Interviewer: The target is a TonB C-terminal domain-containing protein from Flavobacteriaceae: MKKILLIAILMCSSLNANAQKKDSILVTSIVKIEVANRVQIDENLAIELVEVLSDSRCPKNVQCIRAGEAIILVNIYKNGKIEQQEKLTIYPTSIQKNVLLILSSKLTKTTAISLYPYPNGVDKIELSNYCLELTVLQ

The starting binder is a nanobody: QVQLVESGGGLVQAGGSLRLSCAASGSTFSDLSMGWYRQAPGKERELVAAIDPDDTEKYYADSVKGRFTISRDNAKNTVYLQMNSLKPEDTAVYYCAAQSRYWSYQYWGQGTQVTVSS

Structure prediction before any mutation:
Amino acid sequence: MKKILLIAILMCSSLNANAQKKDSILVTSIVKIEVANRVQIDENLAIELVEVLSDSRCPKNVQCIRAGEAIILVNIYKNGKIEQQEKLTIYPTSIQKNVLLILSSKLTKTTAISLYPYPNGVDKIELSNYCLELTVLQ
Amino acid sequence: QVQLVESGGGLVQAGGSLRLSCAASGSTFSDLSMGWYRQAPGKERELVAAIDPDDTEKYYADSVKGRFTISRDNAKNTVYLQMNSLKPEDTAVYYCAAQSRYWSYQYWGQGTQVTVSS
Repeated sequence: MKKILLIAILMCSSLNANAQKKDSILVTSIVKIEVANRVQIDENLAIELVEVLSDSRCPKNVQCIRAGEAIILVNIYKNGKIEQQEKLTIYPTSIQKNVLLILSSKLTKTTAISLYPYPNGVDKIELSNYCLELTVLQ
Repeated sequence: QVQLVESGGGLVQAGGSLRLSCAASGSTFSDLSMGWYRQAPGKERELVAAIDPDDTEKYYADSVKGRFTISRDNAKNTVYLQMNSLKPEDTAVYYCAAQSRYWSYQYWGQGTQVTVSS
């Protein structure tokens, strides 16, 4: 909603750029997107975490009936205009499934996707407390 | 909030059978994955058997395959564990557990003792 979020993304990515002087190294940054917030990824792409629809991921210290998954709803903006709303499934135990998710989505520079906090099996996570974390190619 | 009440435990001789029941309340039972865990003295709690909300997939630990059968009756909001050919190593407190297919936290019963004498 507000263009103020552009500054937060740029500030995060600038901390490491001055130290790197390499020819073929992929440079990545971590983008954190809170629920109901829109964050600029690059000049043309912004992502909004609309809501977490479900989160059945098995807590790390618990033997669960199922391994589970999280399902989130995101808006993808190109050049300030909404291009698409997508449901994304985040798997806790399958890097290959999450890579396929990224490759099939409009998240063109994203190399990893994670949803925080991870369930601890005891506390209910308030829906407004979720944060989507993307690893993005520069 | 889901509440789970186990029943059917007791003392049985090796080779015998028991049927455990777990009645669920406080949520739509047809949305719950149901499981049975057990914990013997000095051991960690282990998943013994599990059943999907739609009754199409079941899980069994290797130690109980062919002897234990999990089933559910959605009309009675109840999950069952039929335990046949019981062995002394099956002696444990058996816990019913439930997990929503949508959310990660699990609900637990208070447990029922199963003792298999040699």

Designer: All structures and binding effects here are computed rather than measured.

Interviewer: Does Y102D/S104Q in the binder improve the fit to the target?

Designer: No, predicted binding worsens. Originally, both CDR3 residues form backbone hydrogen bonds with target D55, while Y102 rests against target S54 and S104 against target S56 and P119. The variant cannot be placed reliably, so its contacts are unknown.

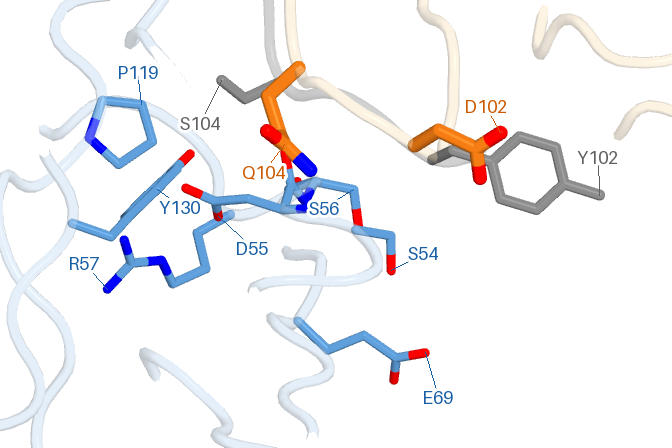
Y102D/S104Q overlaid on the earlier pose, with old side chains gray, new ones orange and target residues, including S54, D55 and P119, blue. Each close-up shows one of several predicted models, with close polar atoms joined by dashes; the text goes by what most predictions agree on, which may be fewer bonds.

Interviewer: Does S33Y/S100L/R101H/Y105L retain less affinity than the starting design?

Designer: Yes, it is predicted to retain less. Binder S33 and Y105 lie against target I65 and K124, respectively, while the other two graze target S56. The new pose is uncertain, and no single substitution can be blamed.

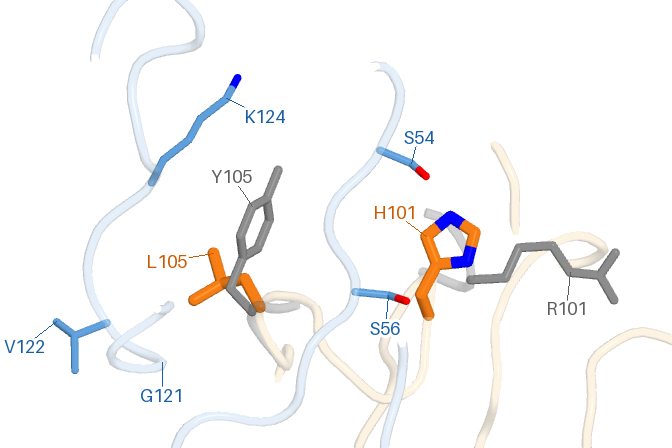
R101H/Y105L overlaid on the earlier pose, with target S56 and K124.

Interviewer: What happens with M34I/D52F/S104T?

Designer: Modelled binding weakens. Phenylalanine cannot keep the salt bridge from binder D52 to target R66. That may contribute, but three residues change and no dependable pose emerges.

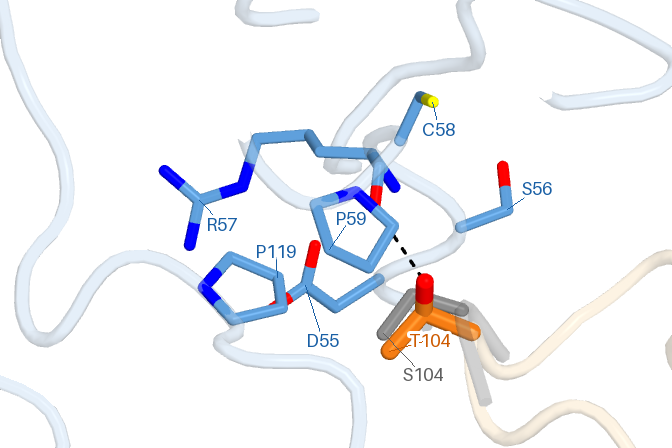
S104T with target D55, S56 and P119.

Interviewer: Is Y102Q an upgrade or a downgrade?

Designer: Neither; it is a predicted sideways move, so the starting design stays. Glutamine keeps the packing on target S54 and the backbone hydrogen bond to target D55, suggesting the aromatic ring is dispensable.

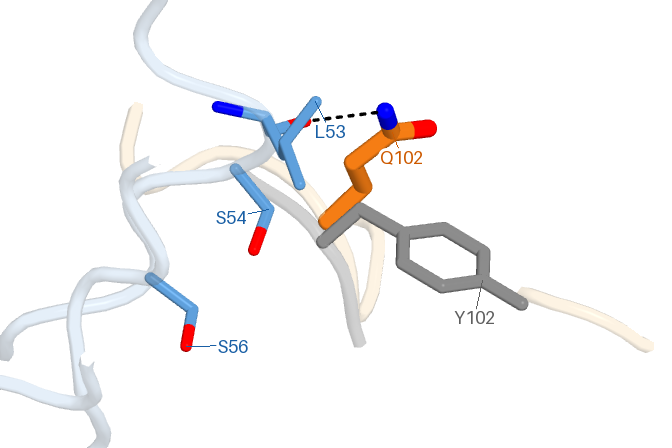
Y102Q with target L53, S54 and S56.

Interviewer: Does E57Y/S100W/Y102A improve complementarity?

Designer: No, computed binding worsens. Binder E57 and S100 only brush target R66 and S56, respectively. Large rings may not fit there, and alanine may lose Y102's packing, but the new arrangement is unresolved.

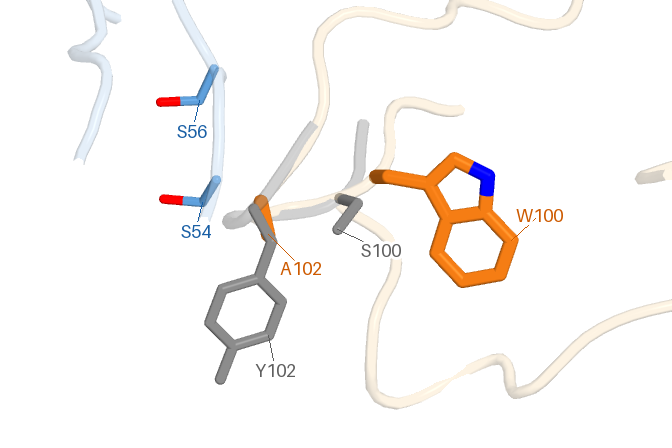
S100W/Y102A with target S54 and S56.

Interviewer: Does A50I/A97W/S104Q/Y105Q hold less affinity than the starting design?

Designer: Yes, less is expected. Binder A50 sits against target I65, which binder A97 just reaches. Larger side chains might crowd that spot, though four substitutions and an unreliable pose leave the cause open.

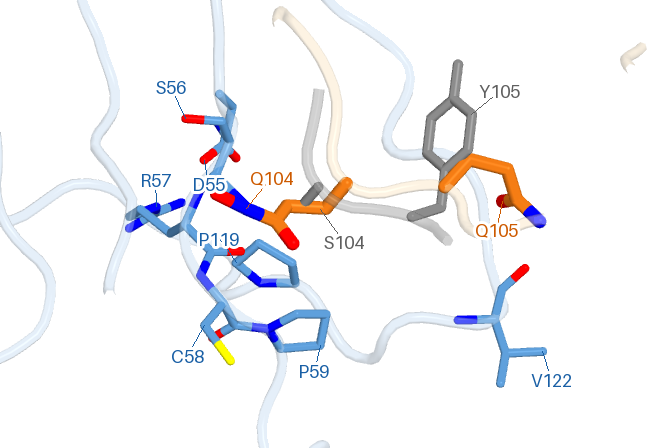
S104Q/Y105Q with target D55, P119 and V122.

Interviewer: What happens if we go with S33D/E57D/Y105L?

Designer: Predicted binding improves, making this the best design so far. In CDR1, D33 keeps serine's contact with target I65 and adds a salt bridge to target R66. Binder D57 has no steady contact, L105 still meets target K124, and binder Q99 gains contacts with target C64 and I65. Charge pairing plausibly helps, but its effect is not isolated.

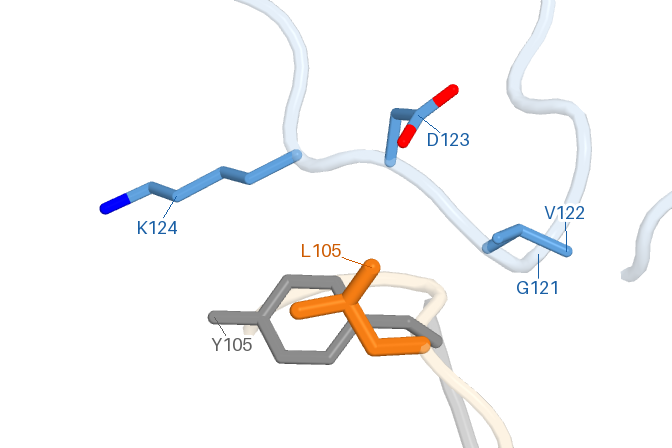
Y105L with target G121, V122, D123 and K124.

Interviewer: Is adding Q99G/W103R an upgrade or a downgrade?

Designer: A large predicted downgrade, with no trustworthy pose. Binder Q99 hydrogen-bonds to the target's I65 backbone, and binder W103 covers target L53, S54, D55, K124 and L127. Losing both side chains probably strips away much of CDR3's grip.

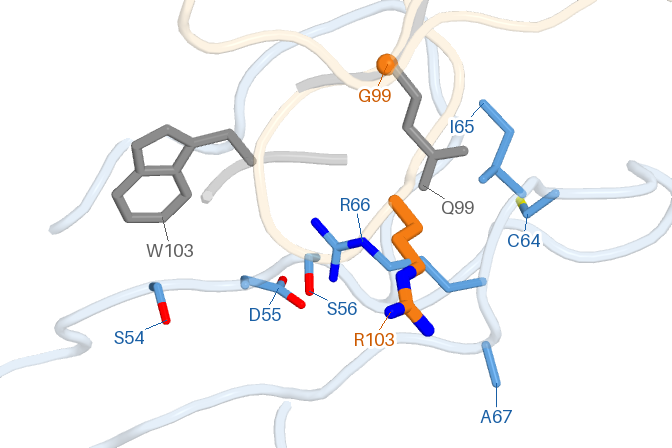
Q99G/W103R overlaid on the earlier pose, with target D55, C64 and I65.

Interviewer: Does Q99K alone improve the fit?

Designer: No, modelled binding worsens. Lysine trades glutamine's contacts with target C64 and I65 for a hydrogen bond to the target's S56 backbone, and binder Y37 stops packing against target Q63. The exchange seems unfavorable in this design.

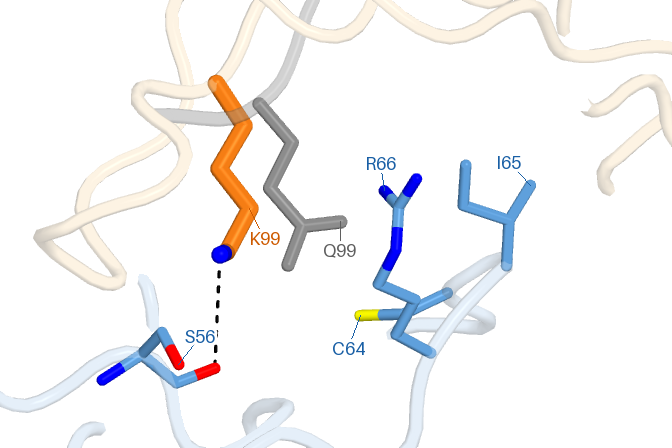
Q99K with target S56, C64 and I65.

Interviewer: Does W103T retain less affinity than the best design so far?

Designer: Yes, by prediction it does. Threonine only skims target D55 and S56, apparently too small to replace tryptophan's broad surface. Binder S104 also loses contacts with target S56 and R57, although binder Q106 gains one with target P59.

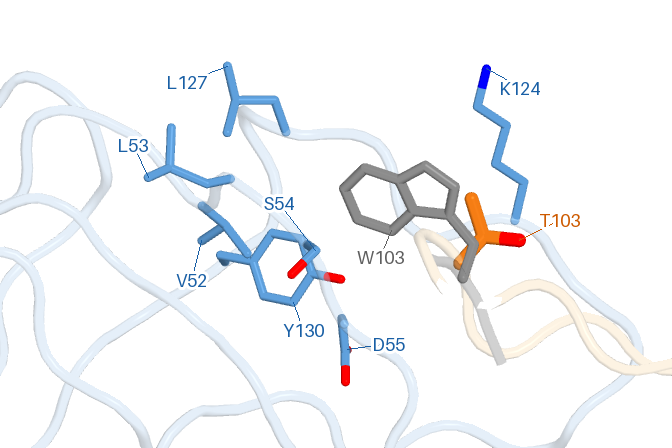
W103T with target L53, D55, K124 and L127.

Interviewer: What happens with R101K/L105F?

Designer: Computed binding weakens. Binder R101 sits near the like-charged target R66, whereas K101 makes a backbone hydrogen bond to target S56. F105 scarcely reaches target G121 and K124, so losing leucine's packing may be the cost.

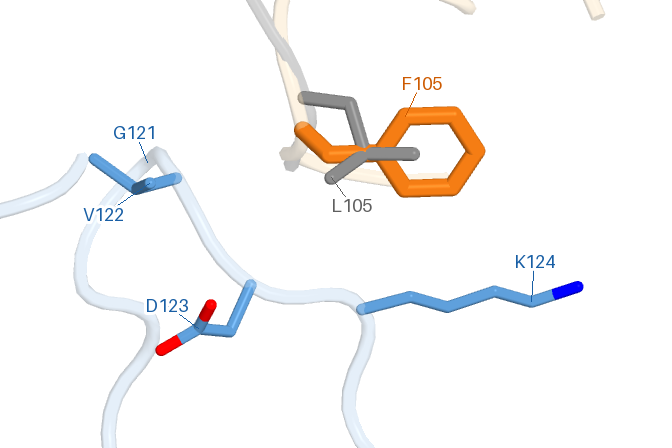
L105F with target G121 and K124.

Interviewer: Is R101H/S104K an upgrade or a downgrade?

Designer: A large downgrade in predicted binding. The binder's small S104 nestles against target S56 and P119 and hydrogen-bonds to target D55 and R57. Lysine may be too long there, but the pose is uncertain and histidine could contribute.

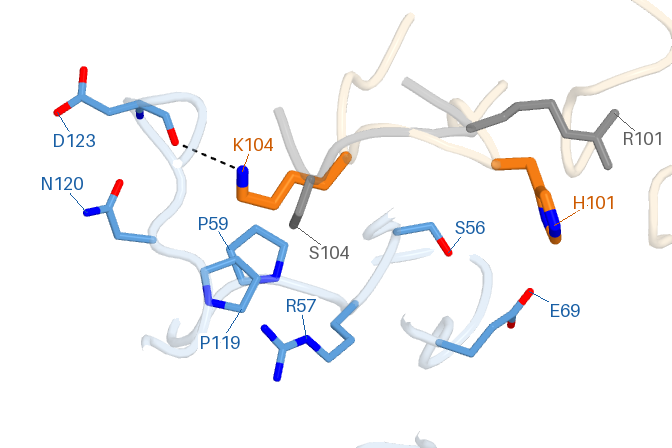
R101H/S104K with target S56, R57 and P119.

Interviewer: Does R101I improve complementarity?

Designer: Yes, predicted binding improves, and the substitution is kept. Isoleucine makes only glancing contact with target S56, so the gain probably comes from removing a positive charge beside target R66. Histidine and lysine appear here only alongside other substitutions, so they do not test that idea.

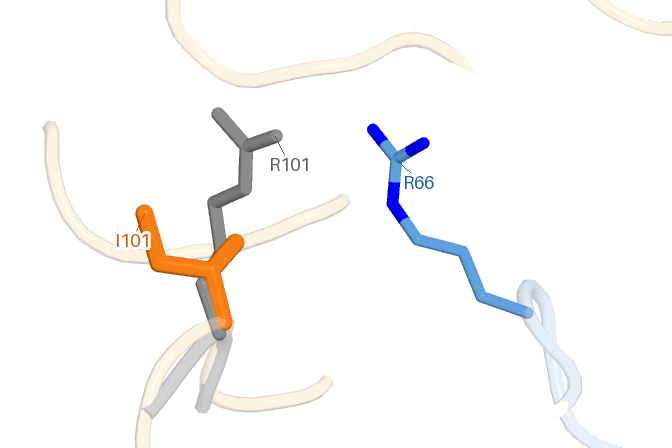
R101I with target R66.

Interviewer: Does S104P retain less affinity than that design?

Designer: Yes, modelled affinity falls. Proline rests against target P59 and P119 but, lacking a backbone NH and a hydroxyl, gives up serine's hydrogen bonds to target D55 and R57. Neighboring binder residues W103 and L105 also lose some packing.

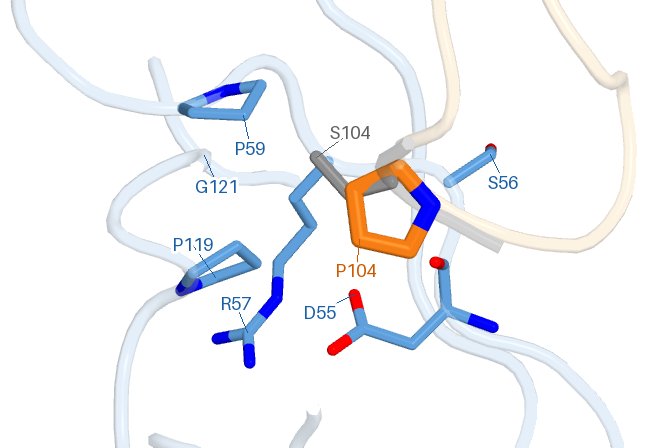
S104P with target D55, R57, P59 and P119.

Interviewer: What happens with W103T now that I101 is present?

Designer: Predicted binding gets much weaker. Tryptophan's broad packing again shrinks to a light touch on target D55 and S56. Binder Q99 loses contacts with target C64 and I65, and binder S104 its bond to target R57, suggesting tryptophan also steadies the loop.

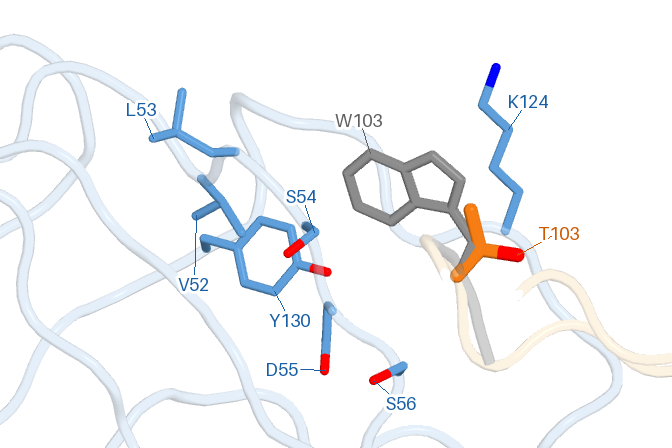
W103T with target L53, S54, D55 and K124.

Interviewer: Are W103T/S104P together an upgrade or a downgrade?

Designer: A large computed downgrade. The pair removes both the broad ring and the hydrogen-bonding serine around target D55, and no reliable pose shows what replaces their contacts.

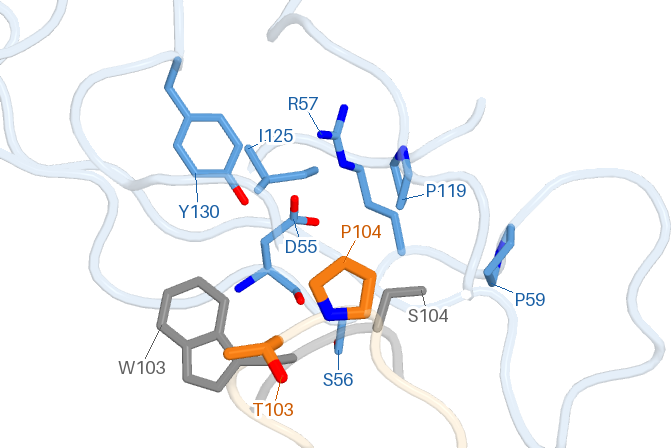
W103T/S104P with target D55, P59 and P119.

Interviewer: Does D54S/Q99K improve the fit?

Designer: Yes, predicted binding improves, and both carry forward. Binder position 54 has no steady contact before or after. K99 exchanges glutamine's contacts at target C64 and I65 for packing on target P59 and a hydrogen bond to the target's S56 backbone, while binder W103 and S104 lose some contacts. That does not readily explain the gain. Since Q99K alone fares worse earlier, D54S or the presence of I101 may matter.

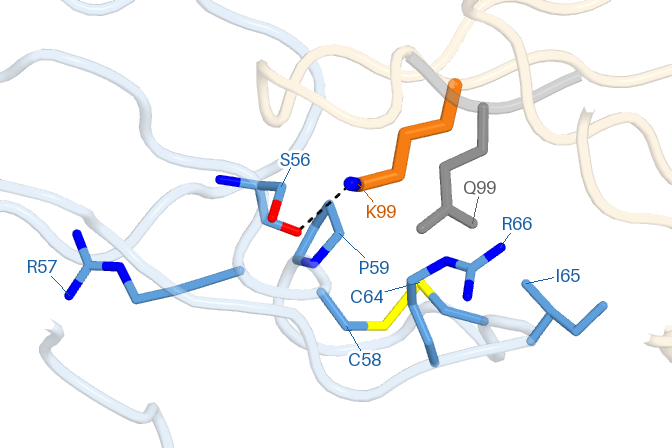
Q99K with target S56, P59, C64 and I65.

Interviewer: Does S30T/L32Y/W103T/S104P retain less affinity than the best design so far?

Designer: No, it is predicted to hold more, and all four are kept. Binder positions 30 and 32 still make no steady contact. T103 gives up tryptophan's packing, while P104 loses serine's backbone bond but lies against target D55, P59 and P119. The pose shifts: framework Y37 gains contacts with target Q63 and I65, binder L47 releases Q63, and binder K99 leaves target P59. That repositioning may accommodate the previously unfavorable W103T/S104P pair, but no substitution earns sole credit.

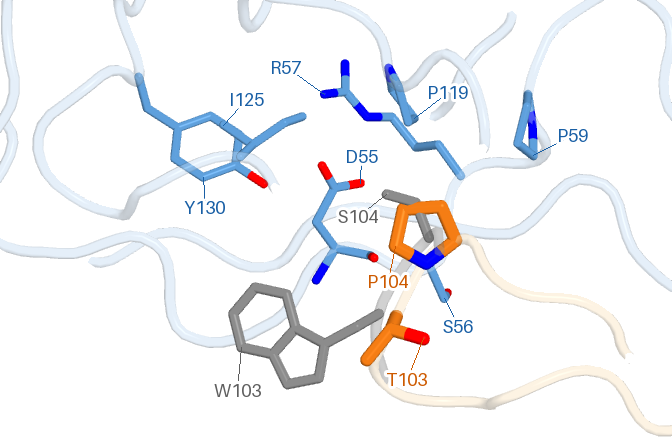
W103T/S104P with target D55, S56, P59 and P119.

Interviewer: Which design is best overall?

Designer: The one carrying S30T/L32Y/S33D/D54S/E57D/Q99K/R101I/W103T/S104P/Y105L. Its interface is confidently modelled, and its predicted binding is far better than at the start: QVQLVESGGGLVQAGGSLRLSCAASGSTFTDYDMGWYRQAPGKERELVAAIDPSDTDKYYADSVKGRFTISRDNAKNTVYLQMNSLKPEDTAVYYCAAKSIYTPLQYWGQGTQVTVSS

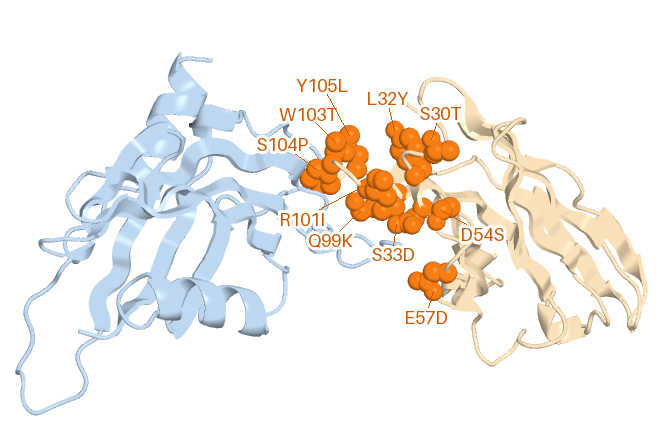
The final complex, with the target pale blue, the binder pale orange and substituted side chains as orange spheres.

Interviewer: What does this target want from a binder?

Designer: The predictions favor acidic side chains around target R66, here binder D33 and D57, with uncharged isoleucine rather than arginine at binder position 101. Around the target's Q63 to I65 loop, they favor packing combined with hydrogen bonds to its backbone. Binder Y37 and Q106 supply both, while binder R45 bonds to Q63 and binder L47 covers I65.

In CDR3, K99 bonds to the target's S56 backbone, and position 102 pairs its backbone with target D55, tolerating tyrosine or glutamine in the starting design. The earlier pose favors a broad tryptophan at 103 and a small serine at 104. Threonine and proline come out ahead there only with accompanying substitutions and a shifted pose, so the predictions argue against introducing either alone. Long side chains at 104 also look risky, though that evidence comes only from combined substitutions.